# Tuning a minibinder against a bacterial thioesterase

Target, a thioesterase from Alphaproteobacteria: MTRRNVGGLLPAFDQEGWFRSRPITVPREWIDYNGHMNMAYYNRVCDLGVDDLFDHIGIGAAYRDTRNLSIYTAEFHTRFLREVMEGETLIVATQLLDHDEKRLHVFQEVRQADEGWIAATGEGLCLHVDMSGPRVAPFPRDIAKTIAELAERQADLPQPGAAGGQIGISRRPGPARGQS

Starting binder, 70 residues: MSDENYDLVMRMYSALDKDGKLVPYYVFYWNPAGEPLPPVDWEALEEEARKKGFTLLPPEKFEKYLNDNS

Predicted structure:
Amino acid sequence: MTRRNVGGLLPAFDQEGWFRSRPITVPREWIDYNGHMNMAYYNRVCDLGVDDLFDHIGIGAAYRDTRNLSIYTAEFHTRFLREVMEGETLIVATQLLDHDEKRLHVFQEVRQADEGWIAATGEGLCLHVDMSGPRVAPFPRDIAKTIAELAERQADLPQPGAAGGQIGISRRPGPARGQS
Amino acid sequence: MSDENYDLVMRMYSALDKDGKLVPYYVFYWNPAGEPLPPVDWEALEEEARKKGFTLLPPEKFEKYLNDNS
């Protein structure tokens, strides 16, 4: 395969600004005896989707392998909206809702790739971890810059109706202090 | 159409099992009306988890656990 690929095969921002994963075809192994994708694999699909975003912004598997830094999920909320059958192709659309020096708040839609209906939503609070501890640590400057660029690129996306009620980054009330 | 799966919500947290190992802890809610879920009652969740043999780690406690904040 050349370095150029057909559009829907590679992760990319969609026209609205969501980051869209590569297509995920639901294999037979994920199907329970009722003919539906087992509930546990909705979370697996969310993980595959956010991994594509993390690879794109430089905090995926290579980041862990070369810098000993990673992302841990502290809390994840899933809404199951529609059953998925064997052979469906799914796309995970991911939006960065919020971030600070050491945390990411992400929201995901698990979409059927051709028809666009939403099978599930996922919402996660993630912590940046220095694996040498392990311990929570600030993002390095290069990564913090890339995250800020992602946040700016997605700043005009509407807040998803299912997001933000119960999970997110708490900020202390009080005088404005730099995040230095 | 109101299928039971349409209104199921799963929340995953970090927890320690009886051996002190970090494990996921899952809570399921049935929300057929689609209304906002109530705020998390952390004390109640921590107590329920403890009765089942888990030490629940809400996000701030999970951060402290990772940081060895004893």

The site centres on the target strand running from Tyr72 to Phe80, which pairs with the binder's first strand through backbone hydrogen bonds. The binder's second helix lies near target Leu125, Leu127 and Val136, and a binder loop reaches target Gln166.

All structures and changes in binding here are computed, not measured. Each mutant is made from the running best, initially the starting binder, and compared with it.

## 1. Met10Leu + Phe62His

Met10, in the first strand, packs against target Thr78 and Phe80. Phe62, in the second helix, rests on target Tyr72, Ala74 and Leu127. This mutant is predicted to be the weaker binder and is dropped. Leu10 loses the packing on Thr78, and His62 that on Tyr72. A polar imidazole may suit this hydrophobic patch poorly, though either mutation could be responsible.

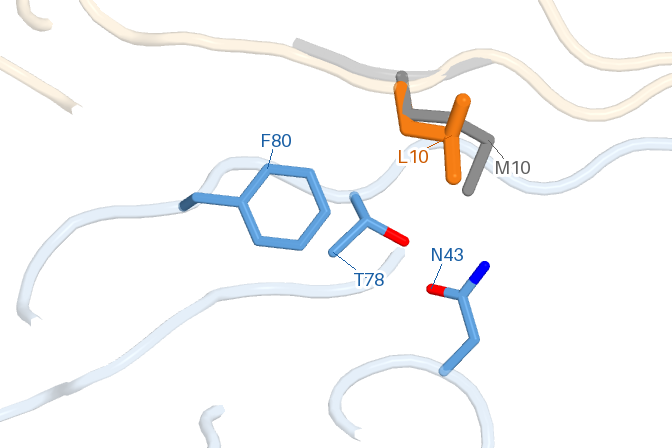
Met10Leu beside target Asn43, Thr78 and Phe80, with the old side chain gray, the new one orange and target residues blue. The close-ups each come from a single predicted structure, whose polar contacts are dashed; the description keeps to bonds found in a majority of the models.

## 2. Val9Ile + Phe62Leu

Val9, in the first strand, only grazes target Thr78 and Arg79, while Phe62 covers the hydrophobic patch. With both mutations, predicted binding stays about the same, so neither is kept. Ile9 packs on Arg79, and Leu62 retains target Tyr72, Ala74 and Leu127. Position 62 may need nonpolar bulk more than an aromatic ring.

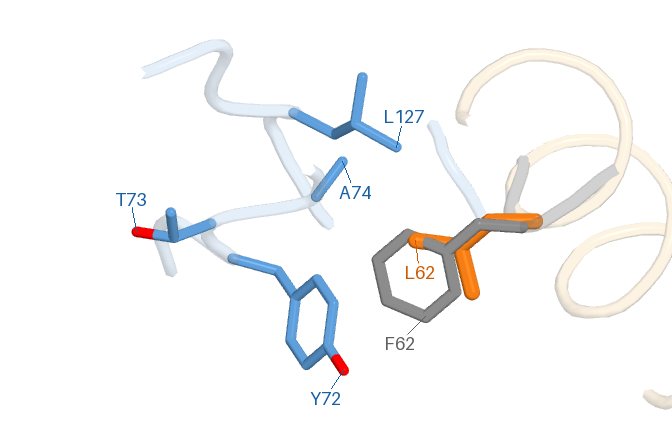
Phe62Leu with target Tyr72, Thr73, Ala74 and Leu127.

## 3. Asn31Ala

Asn31, in the second strand, brushes target Arg79. The mutation appears favorable to predicted binding, and this mutant becomes the running best. Ala31 makes no lasting target contact, but the backbone of binder Glu35 gains a hydrogen bond to Arg79. Removing the amide may let the adjoining loop settle closer.

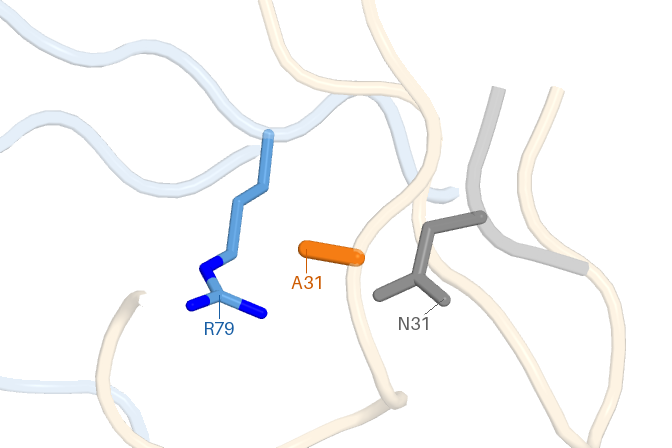
Asn31Ala near target Arg79.

## 4. Phe28Pro + Glu43Asp

Phe28, in the second strand, packs on target Met39, while Glu43, in the first helix, has no stable target contact. The mutant is predicted to be the stronger binder, and both mutations join Asn31Ala in the running best. Neither new residue holds a target contact, although binder Val9 now packs on target His77 and binder Pro36 on target Ala162. The benefit is probably indirect and cannot be assigned to either mutation.

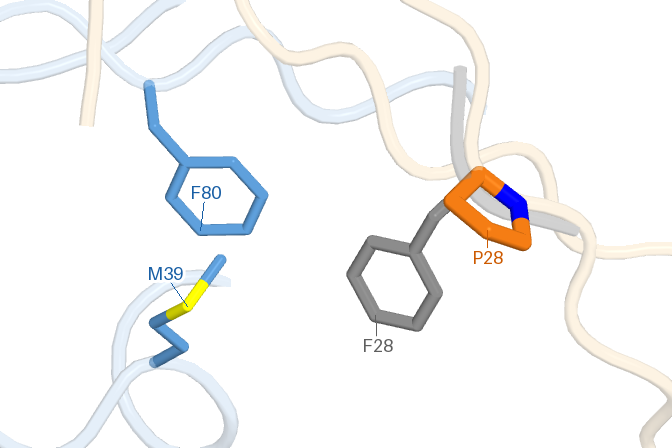
Phe28Pro with target Met39 and Phe80.

## 5. Tyr26Trp + Leu66Arg

Tyr26, in the second strand, lightly touches target Asn43. Leu66, in the second helix, packs on target Tyr72 and Val136. If both are replaced, binding is expected to weaken, so the pair is discarded. Trp26 packs on Asn43, while Arg66 leaves Tyr72 and lies along target Pro134, Arg135 and Val136. A long, charged chain may fit poorly here, but its effect is not isolated.

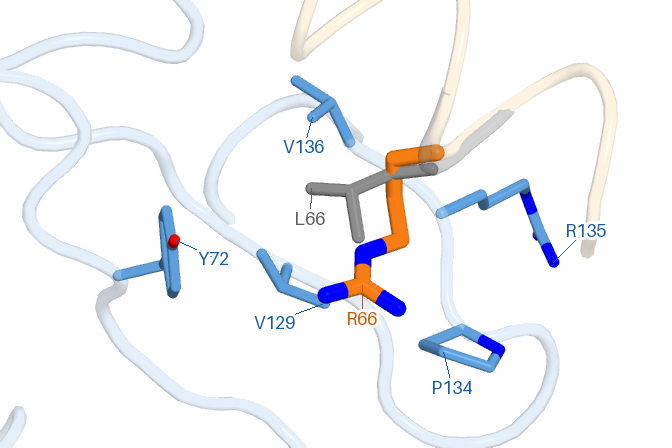
Leu66Arg with target Tyr72, Val129, Pro134, Arg135 and Val136.

## 6. Asp7Ile

Asp7, in the first strand, packs on target Arg79 and Leu81 and forms a salt bridge with the arginine. Isoleucine here is predicted to be unfavorable and is not retained. It preserves both packing contacts but has no charge, which points to the lost salt bridge as the likely cost.

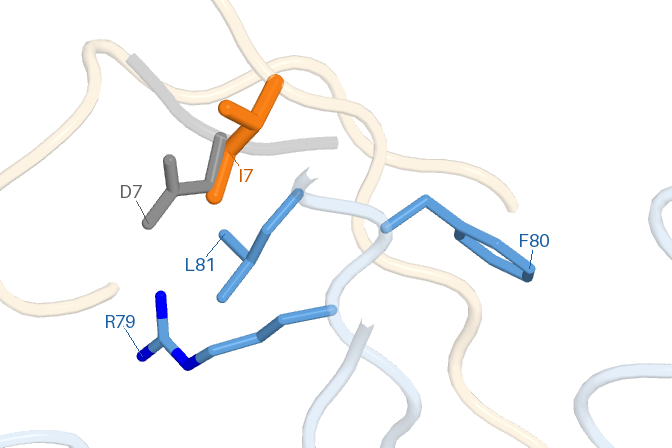
Asp7Ile with target Arg79, Phe80 and Leu81.

## 7. Val40His

Val40, in a loop, rests against target Gln166. The histidine mutant is modelled as neither stronger nor weaker, and the running best stands. His40 hydrogen-bonds to target Glu75 and Gln166, while binder Tyr13 loses its bond to Glu75. The new bonds may merely replace existing ones to protein or water.

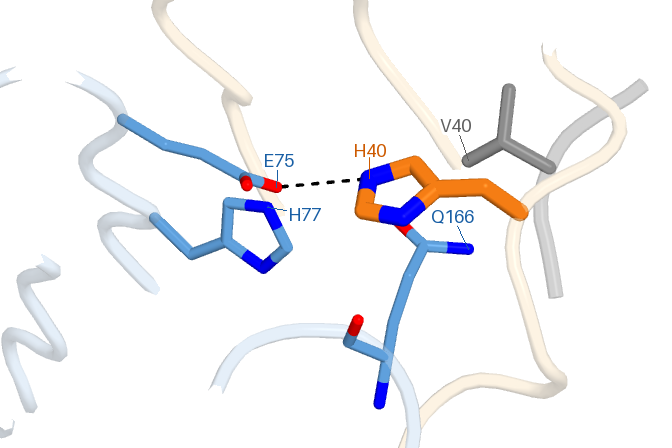
Val40His with target Glu75, His77 and Gln166.

## 8. Ala31Asn + Asn67Val

Ala31 now grazes target Arg79, and Asn67, in the second helix, hydrogen-bonds to the backbone of target Val136. Introducing both mutations weakens predicted binding, and the mutant is set aside. The restored Asn31 still only grazes Arg79, and Val67, lacking a polar group, loses hold of the target. Both the broken bond and the reversal of Asn31Ala may contribute.

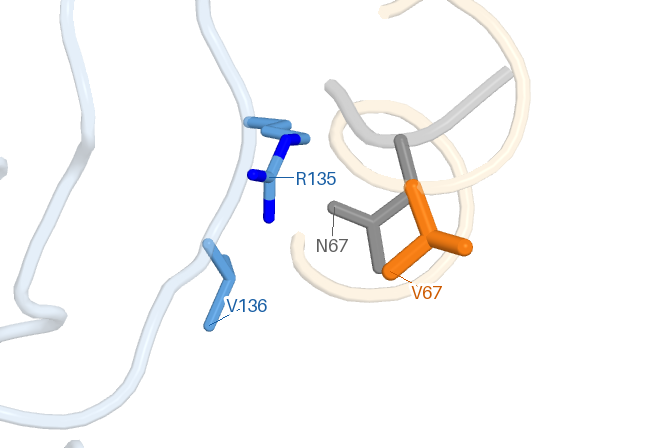
Asn67Val beside target Arg135 and Val136.

## 9. Leu66Tyr

Leu66, which packs on target Tyr72 and Val136, is now changed alone. Tyrosine appears highly unfavorable to predicted binding, so leucine stays. Tyr66 gives up both partners for target Pro134 and Arg135. Arginine shifted the same way, suggesting that larger side chains do not fit the space leucine occupies.

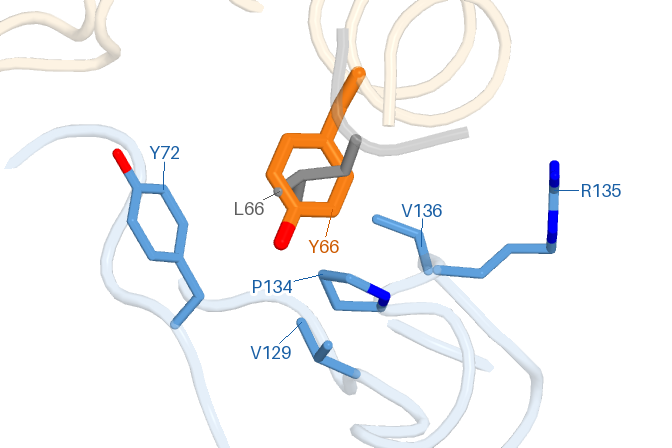
Leu66Tyr with target Tyr72, Val129, Pro134, Arg135 and Val136.

## 10. Leu8Ile + Ala33Val

Leu8, in the first strand, packs on target Met39 and Phe80. Ala33, in a loop, lies just within reach of target Arg79. This mutant is computed to be the weaker binder and is not kept. Ile8 retains its packing and backbone bond with Phe80 but loses Met39, and Val33 makes no persistent contact. Branching nearer the backbone may shorten the reach of residue 8, though Val33 could share the blame.

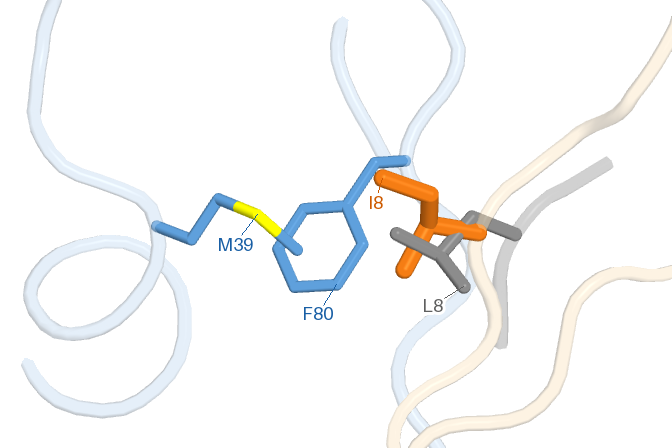
Leu8Ile with target Met39 and Phe80.

## 11. Pro59Ile

Pro59, in the second helix, sits against target Glu75 and Leu125. With isoleucine here, binding is expected to weaken, and proline is retained. Ile59 keeps Leu125 and trades Glu75 for target Ala74, Arg103 and Leu127. The wider contact does not help, perhaps because proline's compact, rigid ring seats the helix better.

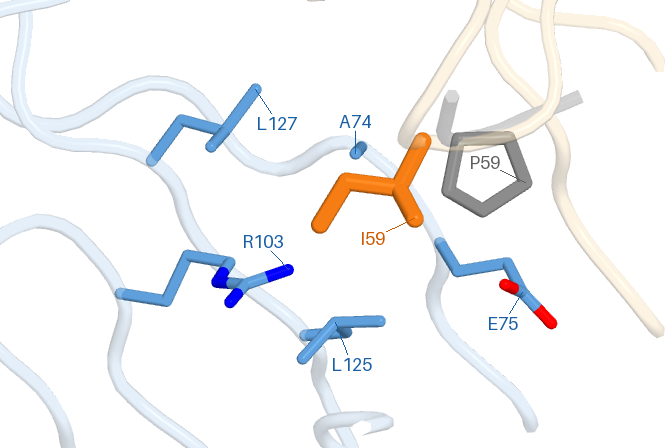
Pro59Ile with target Ala74, Glu75, Arg103, Leu125 and Leu127.

## 12. Asp7Trp + Glu35Asp

Asp7 pairs with target Arg79 and packs on target Leu81, while Glu35, in a loop, bonds to Arg79 through its backbone. Together the mutations seem unfavorable to predicted binding and are dropped. Trp7 keeps the packing without the salt bridge, and Asp35 loses its bond. As with Asp7Ile, a looser grip on Arg79 is the likely cause, here possibly through both mutations.

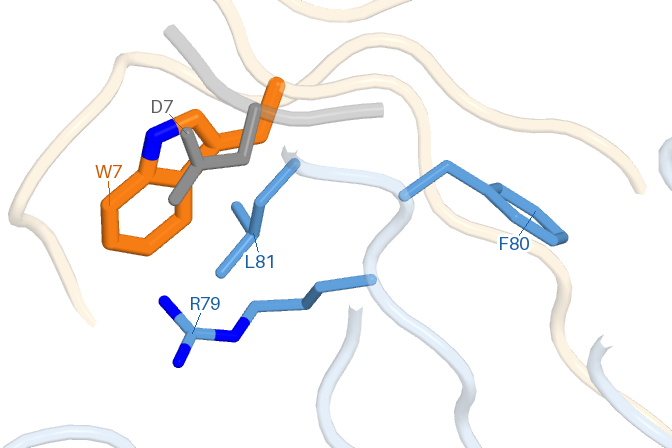
Asp7Trp with target Arg79, Phe80 and Leu81.

## 13. Pro59Gln

Pro59, against target Glu75 and Leu125, is now exchanged for a polar residue. The mutant is predicted to be a far weaker binder, leaving the running best unchanged. Gln59 keeps Leu125, loses Glu75 and hydrogen-bonds to target Arg103 and the backbone of target Gly168 and Ser170. These bonds apparently cannot replace proline's shape and rigidity, and a flexible amide may also be costly to bury.

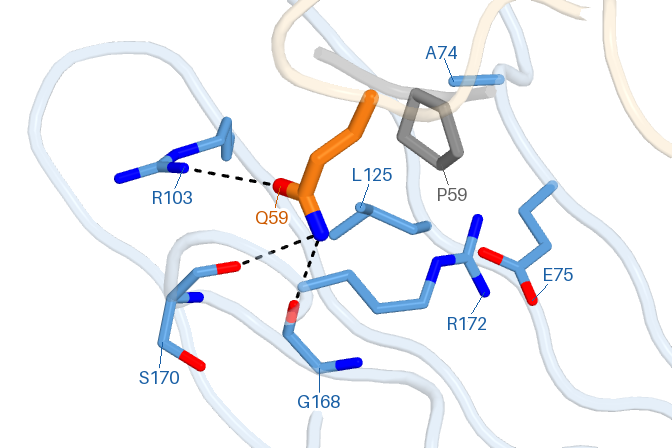
Pro59Gln with target Ala74, Glu75, Arg103, Leu125, Gly168, Ser170 and Arg172.

## 14. Met10Gln + Met12Phe

In the first strand, Met10 packs on target Phe80, and Met12 on target Thr73 and Phe76. When both are replaced, predicted binding is about the same, and the methionines remain. Gln10 adds a hydrogen bond to target Asn43, and Phe12 adds packing on target Glu75. Both keep their backbone bonds, to target Thr78 and Phe76 respectively, which may explain the tolerance.

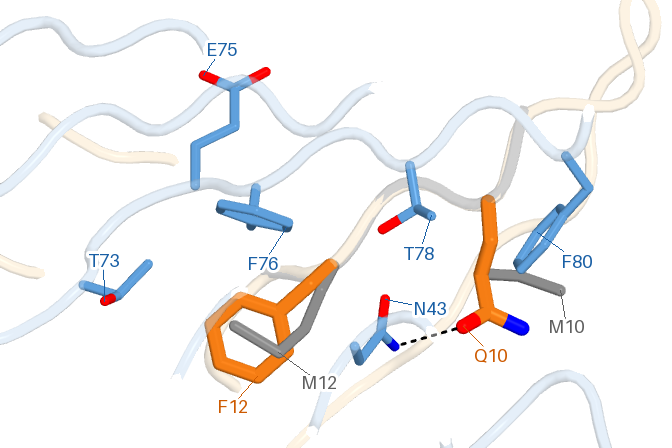
Met12Phe and Met10Gln with target Asn43, Thr73, Glu75, Phe76, Thr78 and Phe80.

## 15. Glu60Gln + Glu63Ser

In the second helix, Glu60 skims target Arg172, while Glu63 forms a salt bridge with target Lys102 and packs on target Val136. The pair appears strongly unfavorable to predicted binding and is discarded. Gln60 has no lasting contact, and Ser63 only brushes target Leu127 and Val136. The lost salt bridge is the likeliest cause, although two negative charges disappear together.

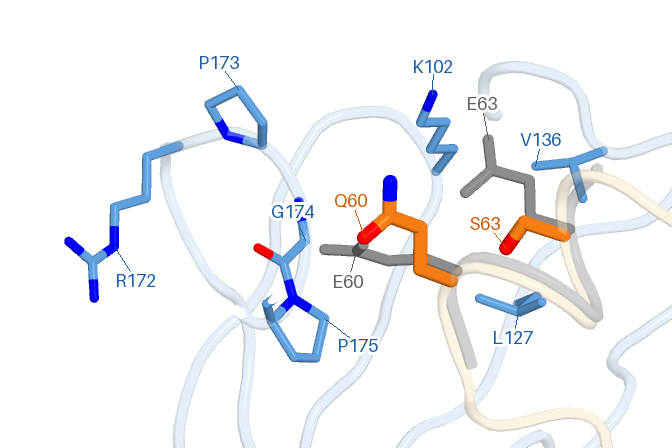
Glu63Ser and Glu60Gln with target Lys102, Leu127, Val136 and Arg172.

## 16. Ser14Tyr + Glu60Asp

Ser14, in the first strand, makes only glancing contact with target Thr73 and Ala74, as Glu60 does with target Arg172. The mutant is predicted to be neither stronger nor weaker and is not adopted. Tyr14 engages the target no more than serine did, and Asp60 packs on target Arg177. Both positions seem peripheral, and the negative charge is conserved.

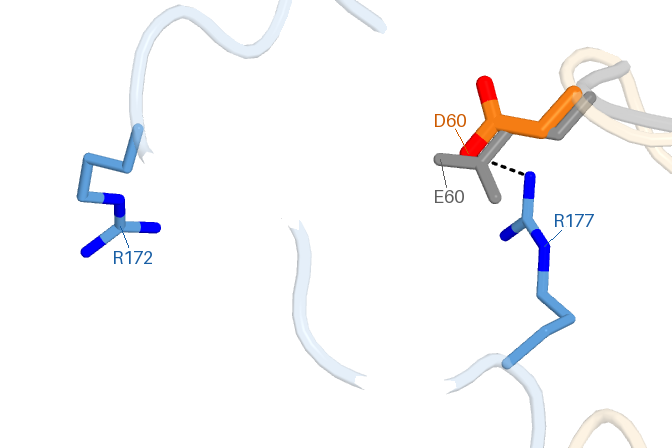
Glu60Asp with target Arg172 and Arg177.

## The final design

The best design overall is mutant 4, carrying Phe28Pro + Asn31Ala + Glu43Asp: MSDENYDLVMRMYSALDKDGKLVPYYVPYWAPAGEPLPPVDWDALEEEARKKGFTLLPPEKFEKYLNDNS

Its interface is modelled with confidence, and it is predicted to bind far better than the starting binder, although none of its new side chains grips the target.

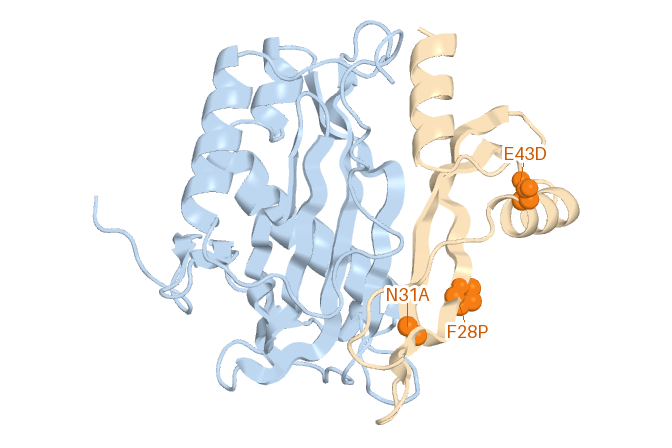
The final complex, with the target pale blue, the binder pale orange and side chains that differ from the start as orange spheres.

## What this target wants

The predictions favor a binder strand whose residues 8, 10 and 12 pair with the backbone of target Phe80, Thr78 and Phe76. Leucine at 8 also reaches target Met39, while 10 and 12 tolerate some variation. They favor acidic side chains at binder positions 7 and 63, facing target Arg79 and Lys102.

Along the binder's second helix, the preferred residues are proline at 59, phenylalanine or leucine at 62 against target Tyr72, Ala74 and Leu127, leucine at 66, and probably asparagine at 67 for the backbone of target Val136. Alanine is favored at 31, as is the combination of Pro28 and Asp43.

The predictions argue against removing either salt bridge, enlarging residue 66 or replacing Pro59, even when the substitute makes additional contacts.